# A nanobody against a tail protein from a viral metagenome

The starting design is a 116-residue nanobody that sits against strands and neighboring loops of its target, a tail protein from a viral metagenome. All structures and binding outcomes here are computed predictions, not experimental measurements.

Target sequence: MNHKIQSVTLVTAGTRVRFSTSTAPWRAVTVRARPSNGSMTYVGSSDVAAGTGIQLDAGDTFTFGAEERTHSGISLASFYMDGDLAGDIVDYWAHN

Starting design: QVQLQESGGGLVQAGGSLRLSCVASGRISSDDQMVWFRQAPGKERKFVAAIQDDKIGYAESVKGRFTISRDNAKNTVHLQMNSLKPEDTAVYYCHSYDYDTGDDYWGKGTQVTVSS

This is the structural model for those sequences.
């Protein structure tokens, strides 16, 4: 089973951070707001912001694509994070 | 493969200044994340400052005292630390995140000790 485990750091609050430019297809991407985060983070597409993405408190997890076995694949290039506090981190696990 | 090496740490009196450098031995793109973290003994590694493209962010505890900058020609990231306090004492680590591959790299750290 192939997988990629990494983290992205919010540099400026309110400015989205892309997960990666890689277009490699995955079956699922699991994200976790790092437990030591000081505020809210958001994960979504290129329009991510408060109210437009999956909202994560510190320690929260979410899995994209886990329930759609006919999905053509999802890429890290389509994922972005944003948040309320510079230095907050989203961990991600891309897997098949 | 990228190797990161920090330098510029040392012992300094409170109120003093230090300039840390992080030199990369491989290719670093301007859109890669370059982050300084620090870790005090027995504590978790904490965010200090980050630079990515034209964006810069700081932890609240260092805003106004620390300045991160990048010299792309020399594959080097700097952390200018002014008005140092005893609570700034830690091992400072440089971290890079390669957007193309999703790989990350860590330096071995440089010790900063601020005496009261």
């Amino acid at each position: 089973m192939n997988h990629k485990i990494q983290s992205v750091t919010l540099v400026t609050a309110g400015t989205r951070v892309r997960f990666s430019t890689s277009t490699a297809p995955w079956r699922a991407v699991t994200v976790r707001a790092r437990p030591s985060n000081g505020s809210m983070t958001y994960v979504g597409s290129s329009d991510v912001a408060a109210g437009t993405g999956i909202q994560l408190d510190a320690g929260d997890t979410f899995t994209f694509g886990a329930e759609e076995r006919t999905h053509s694949g999802i890429s890290l290039a389509s994922f972005y994070m944003d948040g309320d506090l510079a230095g907050d981190i989203v961990d991600y696990w891309a897997h098949n | 493969q990228v190797q990161l090496q920090e330098s510029g740490g040392g012992l300094v009196q409170a109120g003093g200044s230090l300039r840390l450098s992080c030199v990369a031995s491989g290719r670093i793109s301007s859109d890669d994340q370059m982050v300084w973290f620090r870790q005090a003994p027995g504590k978790e590694r904490k965010f200090v400052a980050a630079i990515q493209d034209d964006k810069i962010g700081y932890a609240e505890s260092v805003k106004g005292r620390f300045t991160i900058s990048r010299d792309n020609a020399k594959n080097t990231v700097h952390l200018q630390m002014n008005s140092l306090k005893p609570e700034d004492t830690a091992v400072y680590y440089c971290h890079s995140y390669d957007y193309d591959t999703g790989d990350d790299y860590w330096g071995k750290g440089t010790q900063v000790t601020v005496s009261s």

Numbering runs sequentially along each chain and follows no antibody scheme. In CDR3, Y97 lies against target Q6 and V8 and hydrogen bonds to target Y92 and the F19 backbone. Binder Y99 and D100 meet the target's R18 to T21 loop, while T101 through D104 engage target K4 and Q6. Q33 of CDR1 meets target T9, and CDR2 reaches target V11, T12 and T15. Framework F37 rests on target I89, and framework F47 on target T9, A86 and G87.

Each mutant is made from, and compared with, the best design so far, called the parent.

## CDR2 and the CDR3 tip

Y58F/D100S/T101V is favored by the calculation and becomes the parent. In CDR2, F58 only grazes target A86, as the tyrosine does. In CDR3, S100 gives up the aspartate's hydrogen bond to target T21, and V101 keeps a backbone bond to target K4. Nearby, binder Y99 gains contact with target V17, and the binder's G102 backbone gains a bond to target K4. The loop may be better seated, though no single mutation can take the credit.

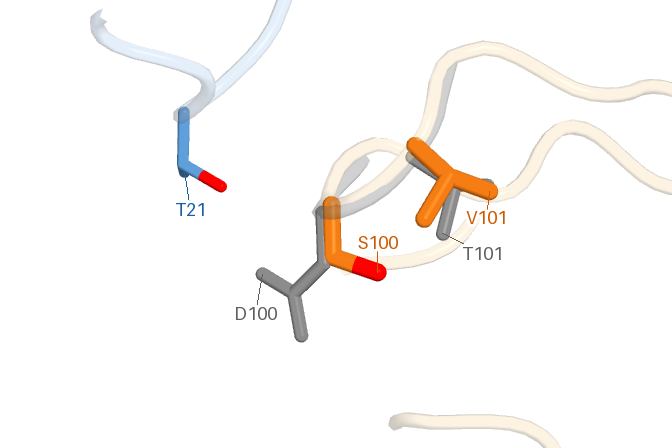
D100S and T101V near target T21, with old side chains in gray, new ones in orange and target residues in blue. Throughout, dashed lines are the polar contacts of just the one model drawn; the discussion ignores those that don't recur across predictions.

I56L, in CDR2, leaves predicted binding about the same, and the parent stays. Both residues hydrogen bond to target T12 through the backbone, which plausibly makes the branching of the side chain unimportant.

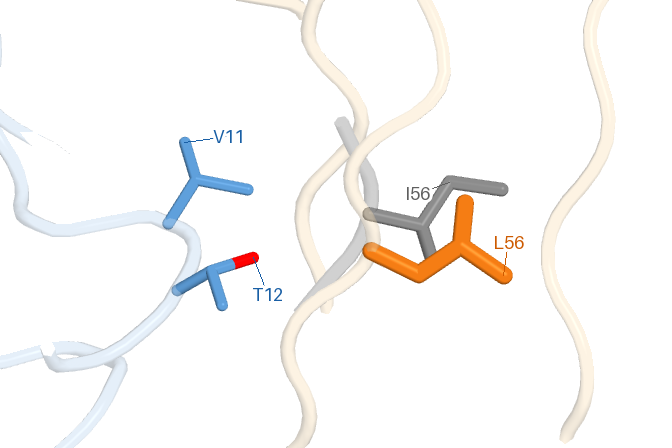
I56L beside target V11 and T12.

The calculation strongly disfavors A50W/I51P/S100V. In the parent's CDR2, A50 rests on target V11 and I51 skims it, while S100 lies loosely by target S20 to S22. The mutant cannot be placed reliably, so its contacts are unknown. Tryptophan may be too large for the alanine's space, and proline may distort the binder's strand.

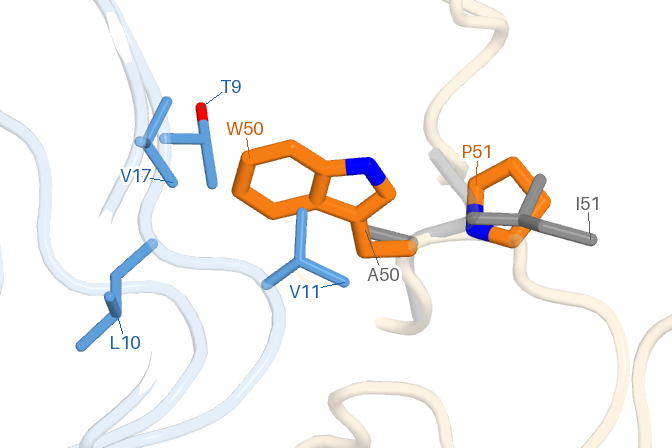
A50W and I51P overlaid on the parent's pose, with target T9, L10, V11 and V17.

## CDR1 and the target's Q6 to T9 strand

V35Y/V101L/D104L is predicted to bind much more weakly. In CDR1, V35 hardly reaches target T9, whereas Y35 bonds to its backbone and presses on target T9 and V11. L101 keeps the backbone bond to target K4, and L104 touches target Q6 without the aspartate's hydrogen bond. The pose shifts, separating binder Q33 from target T9 and binder F37 from target I89. The bulky tyrosine may be making its new contacts at its neighbors' expense.

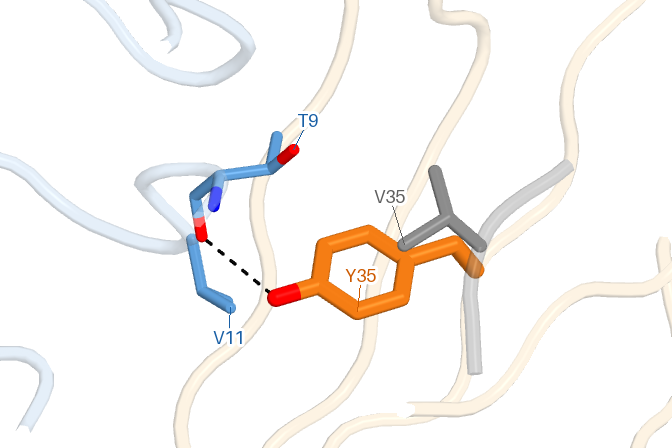
V35Y with target T9 and V11.

## Around the target's T15 to S22 loop

Y99N/S100Q/D104Y is heavily disfavored by the calculation. N99 retains the backbone bonds to target S20 and T21 but loses the tyrosine's contacts with target V17 and R18, and Q100 stays peripheral. Y104 lies against target Q6 without hydrogen bonding, and binder G102 loses its bond to target K4. Any of these losses could contribute.

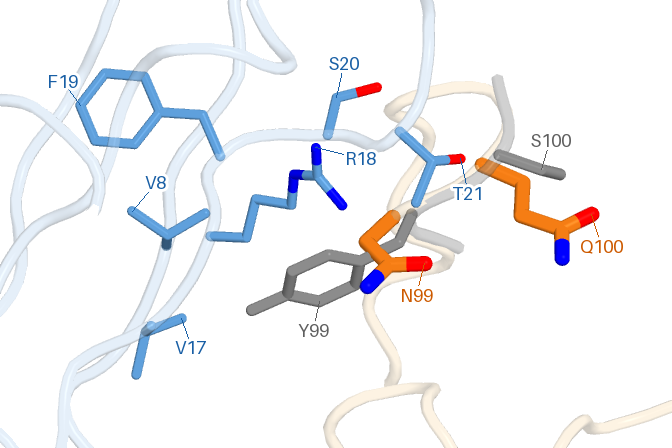
Y99N and S100Q with target V8 and V17 through T21.

Y99R alone is predicted to bind far more weakly. Arginine keeps the backbone bonds to target S20 and T21 and still lies against target R18, but now sets one positive charge beside another. The tyrosine's bond to the R18 backbone and its contact with target V17 disappear, as does binder G102's bond to target K4. Charge repulsion is a likely cause.

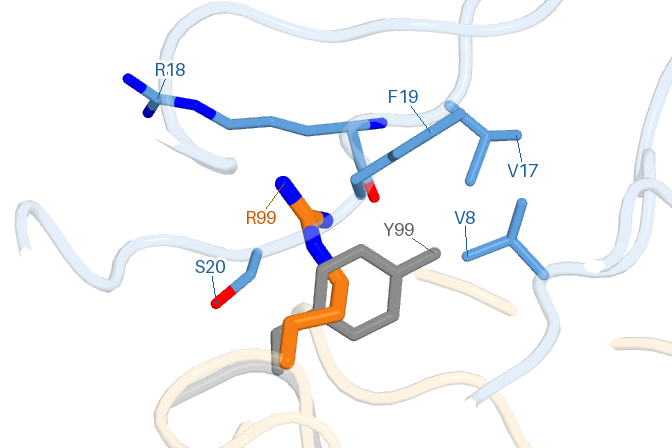
Y99R with target V8 and V17 through S20.

S100M makes no appreciable difference to predicted binding and is not kept. Methionine, like serine, only brushes target S20, T21 and S22. Binder Y99 loses its contact with target V17, which suggests that this contact matters little.

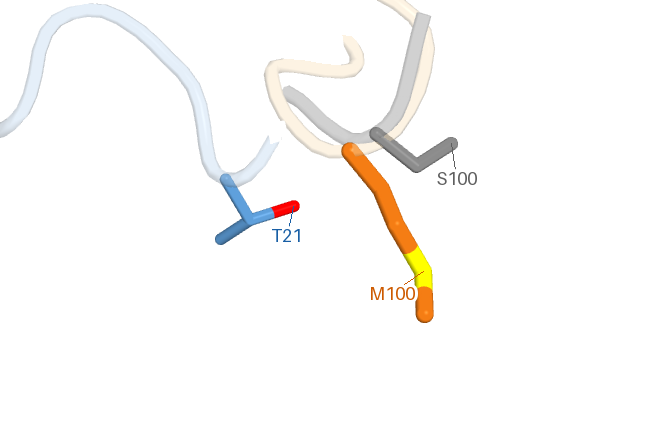
S100M near target T21.

For K55M/Y97Q/Y99W, the prediction is much weaker binding. The mutations replace the lysine resting on target T15, the tyrosine that links target Q6, V8, F19 and Y92, and the tyrosine against target V17 and R18. No dependable pose emerges. Glutamine is unlikely to replace the broad ring of binder Y97, but the three effects cannot be separated.

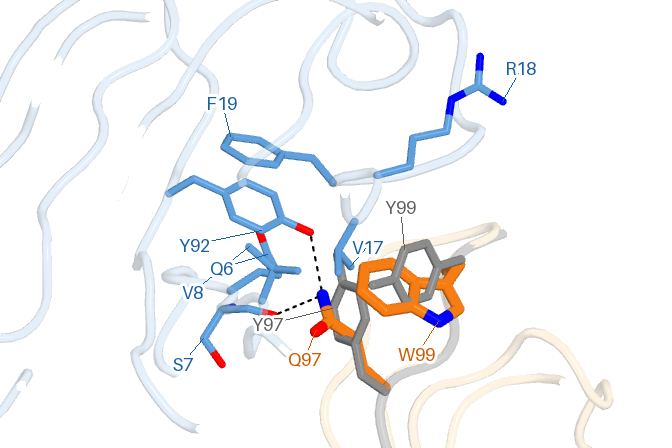
Y97Q and Y99W with target Q6, V8, V17, R18, F19 and Y92.

I56T/Y99L/D104Q is predicted to bind more tightly, and all three mutations carry forward. T56 preserves the backbone bond to target T12. L99 keeps the backbone bonds to target S20 and T21 and leans on those residues instead of V17 and R18. Q104 still hydrogen bonds to target Q6 but fits less closely against it. Leucine may suit this loop better, although the contacts do not establish the source of the gain.

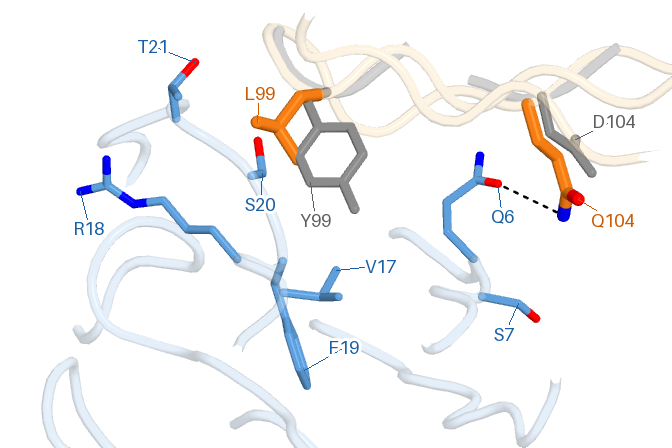
Y99L and D104Q with target Q6, S7 and V17 through T21.

Q52V/Y97F/L99A is strongly disfavored by the calculation, which finds no trustworthy placement for it. In the parent, Q52 of CDR2 only skirts target V11 and V17. Phenylalanine at 97 lacks the hydroxyl available for bonds to target Y92 and the F19 backbone, and alanine at 99 offers less surface to target S20 and T21. The missing hydroxyl is a plausible cause, but it is not isolated here.

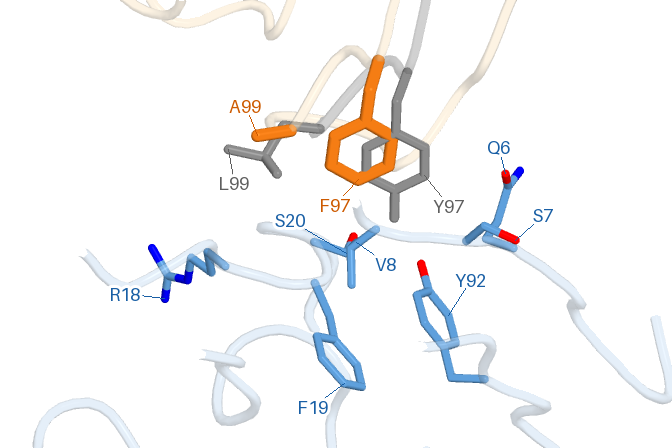
Y97F and L99A with target Q6, V8, F19, S20 and Y92.

## CDR3 between target Q6 and T21

The calculation favors Q104D, which restores the starting aspartate and gives the new parent. D104 keeps the hydrogen bond to target Q6 and regains close contact with it, so the shorter, charged side chain appears to fit better. This suggests that the earlier gain from I56T/Y99L/D104Q comes from position 56, position 99 or both.

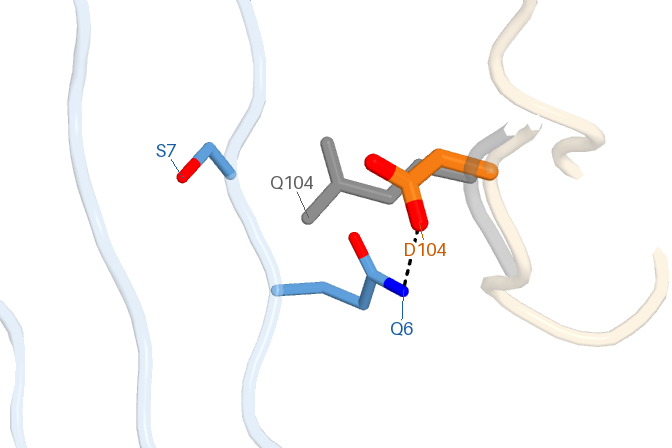
Q104D beside target Q6 and S7.

With S100G, predicted binding is essentially unchanged, so serine stays. Glycine replaces the serine's glancing contacts with a backbone hydrogen bond to target S20, which brings no evident benefit.

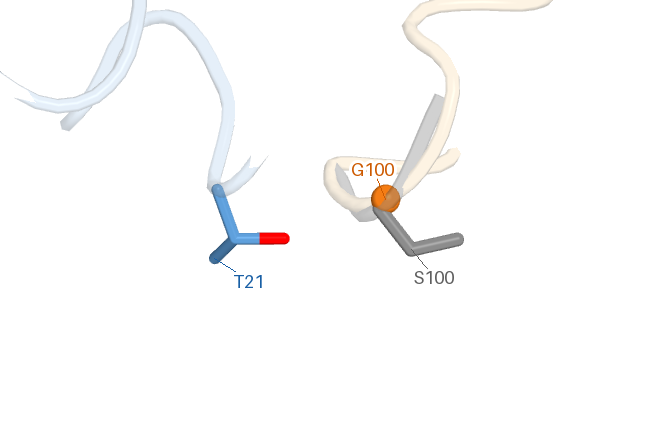
S100G near target T21.

V35P/S100A/G102I is predicted to bind far more weakly. P35 loses the valine's faint contact with target T9, and A100 remains marginal. I102 spreads across target K4, Q6, S20, S22, L76 and Y92, but the glycine's backbone bonds to K4 and Q6 are gone. Binder K55, Y97 and V101 also lose their respective contacts with target T15, V8 and K4. Glycine may allow a close backbone approach that added hydrophobic surface cannot replace, and proline may separately disturb the fold.

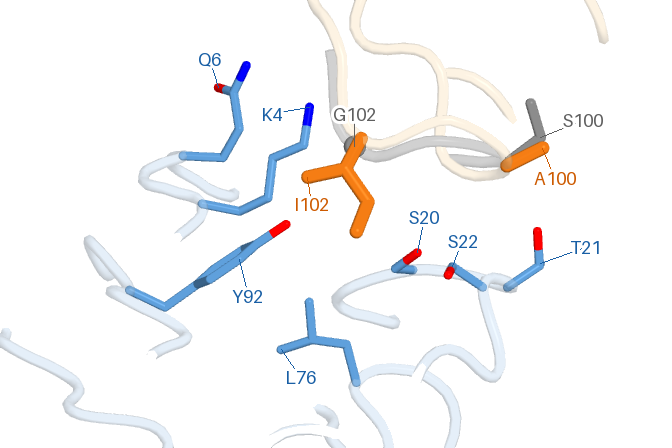
G102I and S100A with target K4, Q6, S20 through S22, L76 and Y92.

## The CDRs across the target's strands and loops

The calculation rates V35L/T56S/L99P about level with the parent, which is retained. L35 makes fuller contact with target T9, S56 keeps the backbone bond to target T12, and P99 keeps those to target S20 and T21. Proline has no backbone NH, so position 99 presumably accepts these bonds through its carbonyl.

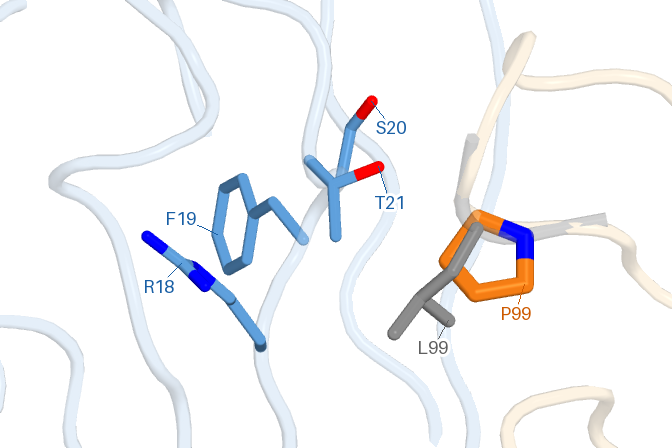
L99P with target R18 through T21.

S100E is neutral in the calculation and is not carried forward. Glutamate stays at the fringe of target S20, T21 and S22, as serine does, and its charge finds no apparent partner.

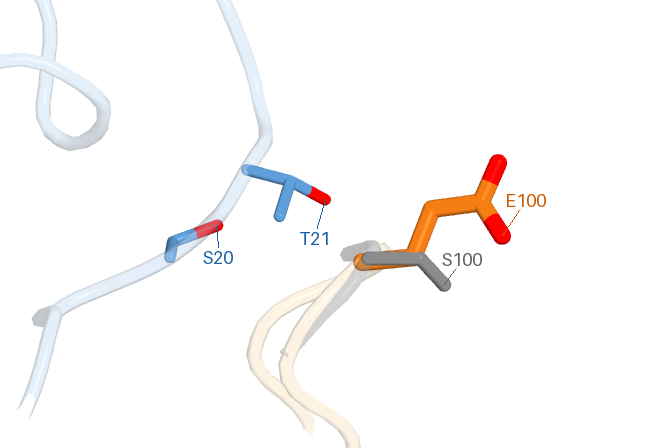
S100E near target S20 and T21.

Much weaker binding is predicted for Y97E/S100H/D103Q. E97 merely skims target Q6 through T9, without the tyrosine's ring contacts or its bonds to target F19 and Y92. H100 gains a hydrogen bond to target T21, but neutral Q103 loses the salt bridge to target K4. Binder G102 and D104 also lose their bonds to target Q6, and binder K55 leaves target T15. Removing the ring and the salt bridge together probably loosens the whole loop.

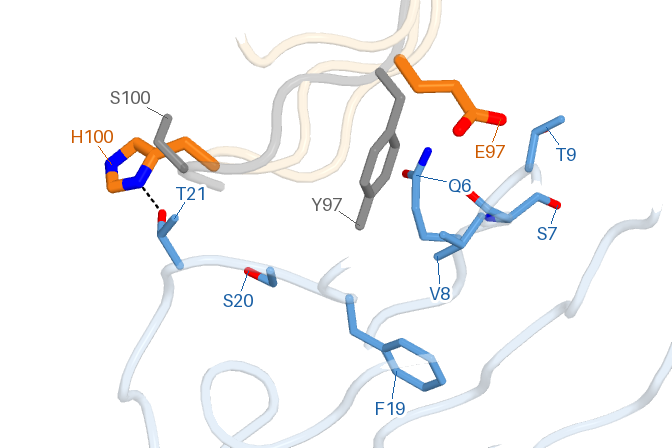
Y97E and S100H with target Q6 through T9 and F19 through T21.

Q33M/L99V/D104N is disfavored by the calculation by a wide margin. M33 touches target T9, V11 and V17 but loses the glutamine's hydrogen bond to the T9 backbone. V99 keeps the backbone bonds to target S20 and T21 and leans on S20. N104 retains the contacts with target Q6 and adds a backbone bond, while binder Y97 loses contact with Q6. The lost polar bond at 33 or the lost charge at 104 could be responsible, though the contacts do not clearly explain so large a drop.

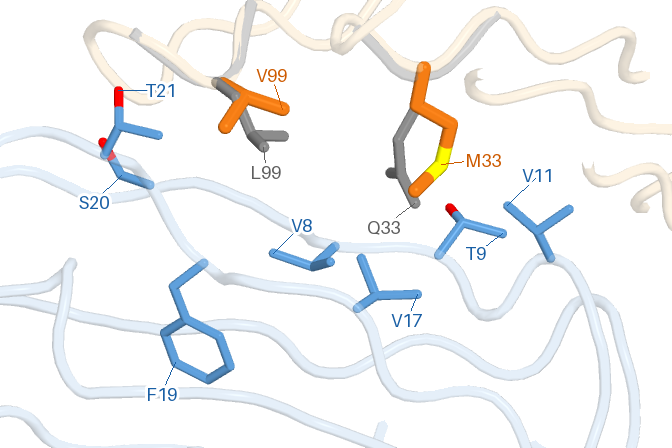
Q33M and L99V with target T9, V11, V17, S20 and T21.

S100D is predicted to bind about as tightly as the parent, and serine remains. Aspartate recovers the starting hydrogen bond to target T21 to no clear effect. This hints that the gain from Y58F/D100S/T101V owes more to the other two mutations, although the surrounding sequence now differs.

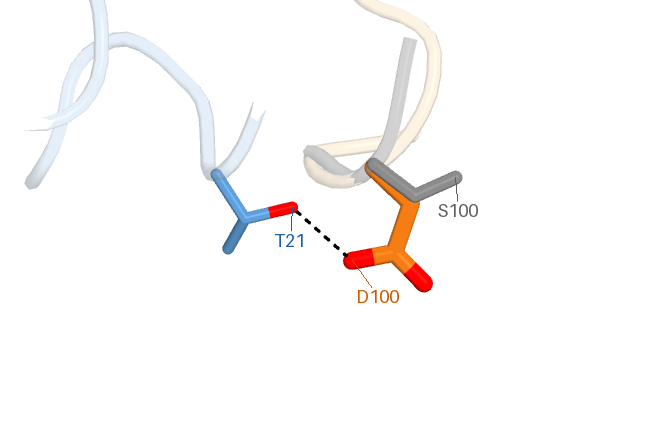
S100D near target T21.

G57L/D103L/D104V is predicted to bind much more weakly, and its position on the target is uncertain. In the parent, G57 of CDR2 lightly touches target V11 and A86, where leucine may not fit. The hydrophobic side chains at 103 and 104 can supply neither the salt bridge to target K4 nor the hydrogen bond to target Q6, which may also contribute.

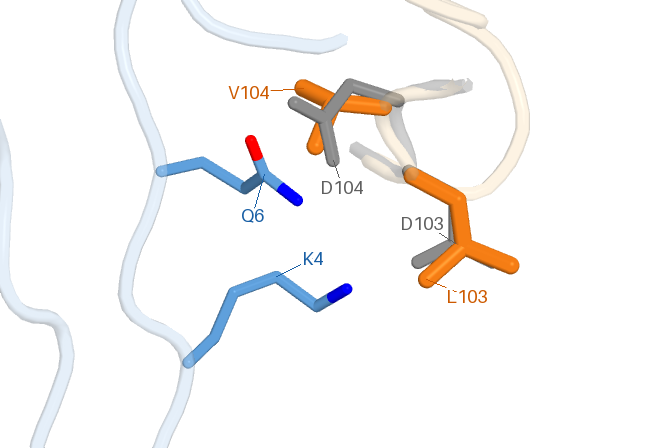
D103L and D104V overlaid on the parent's pose, with target K4 and Q6.

## The whole interface

The best design is the parent established by Q104D. It differs from the start by I56T/Y58F/Y99L/D100S/T101V and is predicted to bind much more tightly, with a confidently modelled interface.

Final design: QVQLQESGGGLVQAGGSLRLSCVASGRISSDDQMVWFRQAPGKERKFVAAIQDDKTGFAESVKGRFTISRDNAKNTVHLQMNSLKPEDTAVYYCHSYDLSVGDDYWGKGTQVTVSS

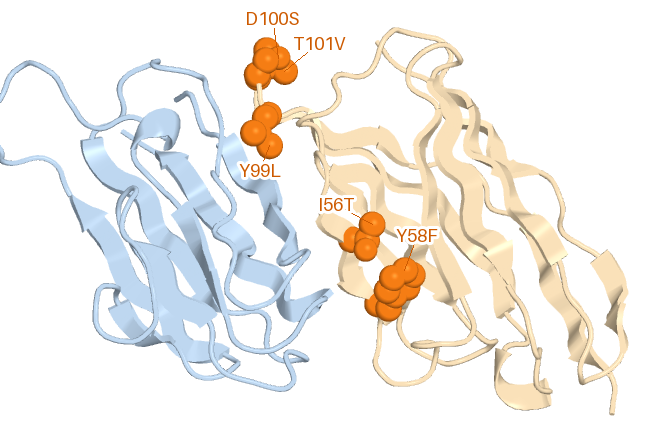
The final complex, with the target in pale blue, the binder in pale orange and side chains that differ from the start as orange spheres.

The predictions favor a binder whose CDR3 joins the target's K4 to V8 stretch to its F19 to T21 loop. That means tyrosine at 97, offering both ring and hydroxyl, glycine at 102 for backbone bonds, and aspartates at 103 and 104 facing target K4 and Q6. Outside CDR3, the favored designs keep Q33 bonded to target T9, a small A50 against target V11, K55 against target T15, and the aromatic F37 and F47. The preference for aspartate over glutamine at 104 is shown directly. The others are inferred from combined mutations or, for the two phenylalanines, from contacts alone.

Binder positions 56 and 99 bond through the backbone and allow some variety. Threonine and leucine are the favored pair, and serine and proline are tolerated alongside L35. Position 100 accepts small, long or acidic side chains with little predicted change.

The clearest thing to avoid is arginine at binder position 99, beside target R18. Combined mutations also argue against large aromatics at 35 or 50, proline at 35 or 51, bulk at 57 or 102, and hydrophobic replacements for Q33, D103 or D104. On this target, the predictions favor preserving the polar network of CDR1 and CDR3 over trading it for more hydrophobic contact.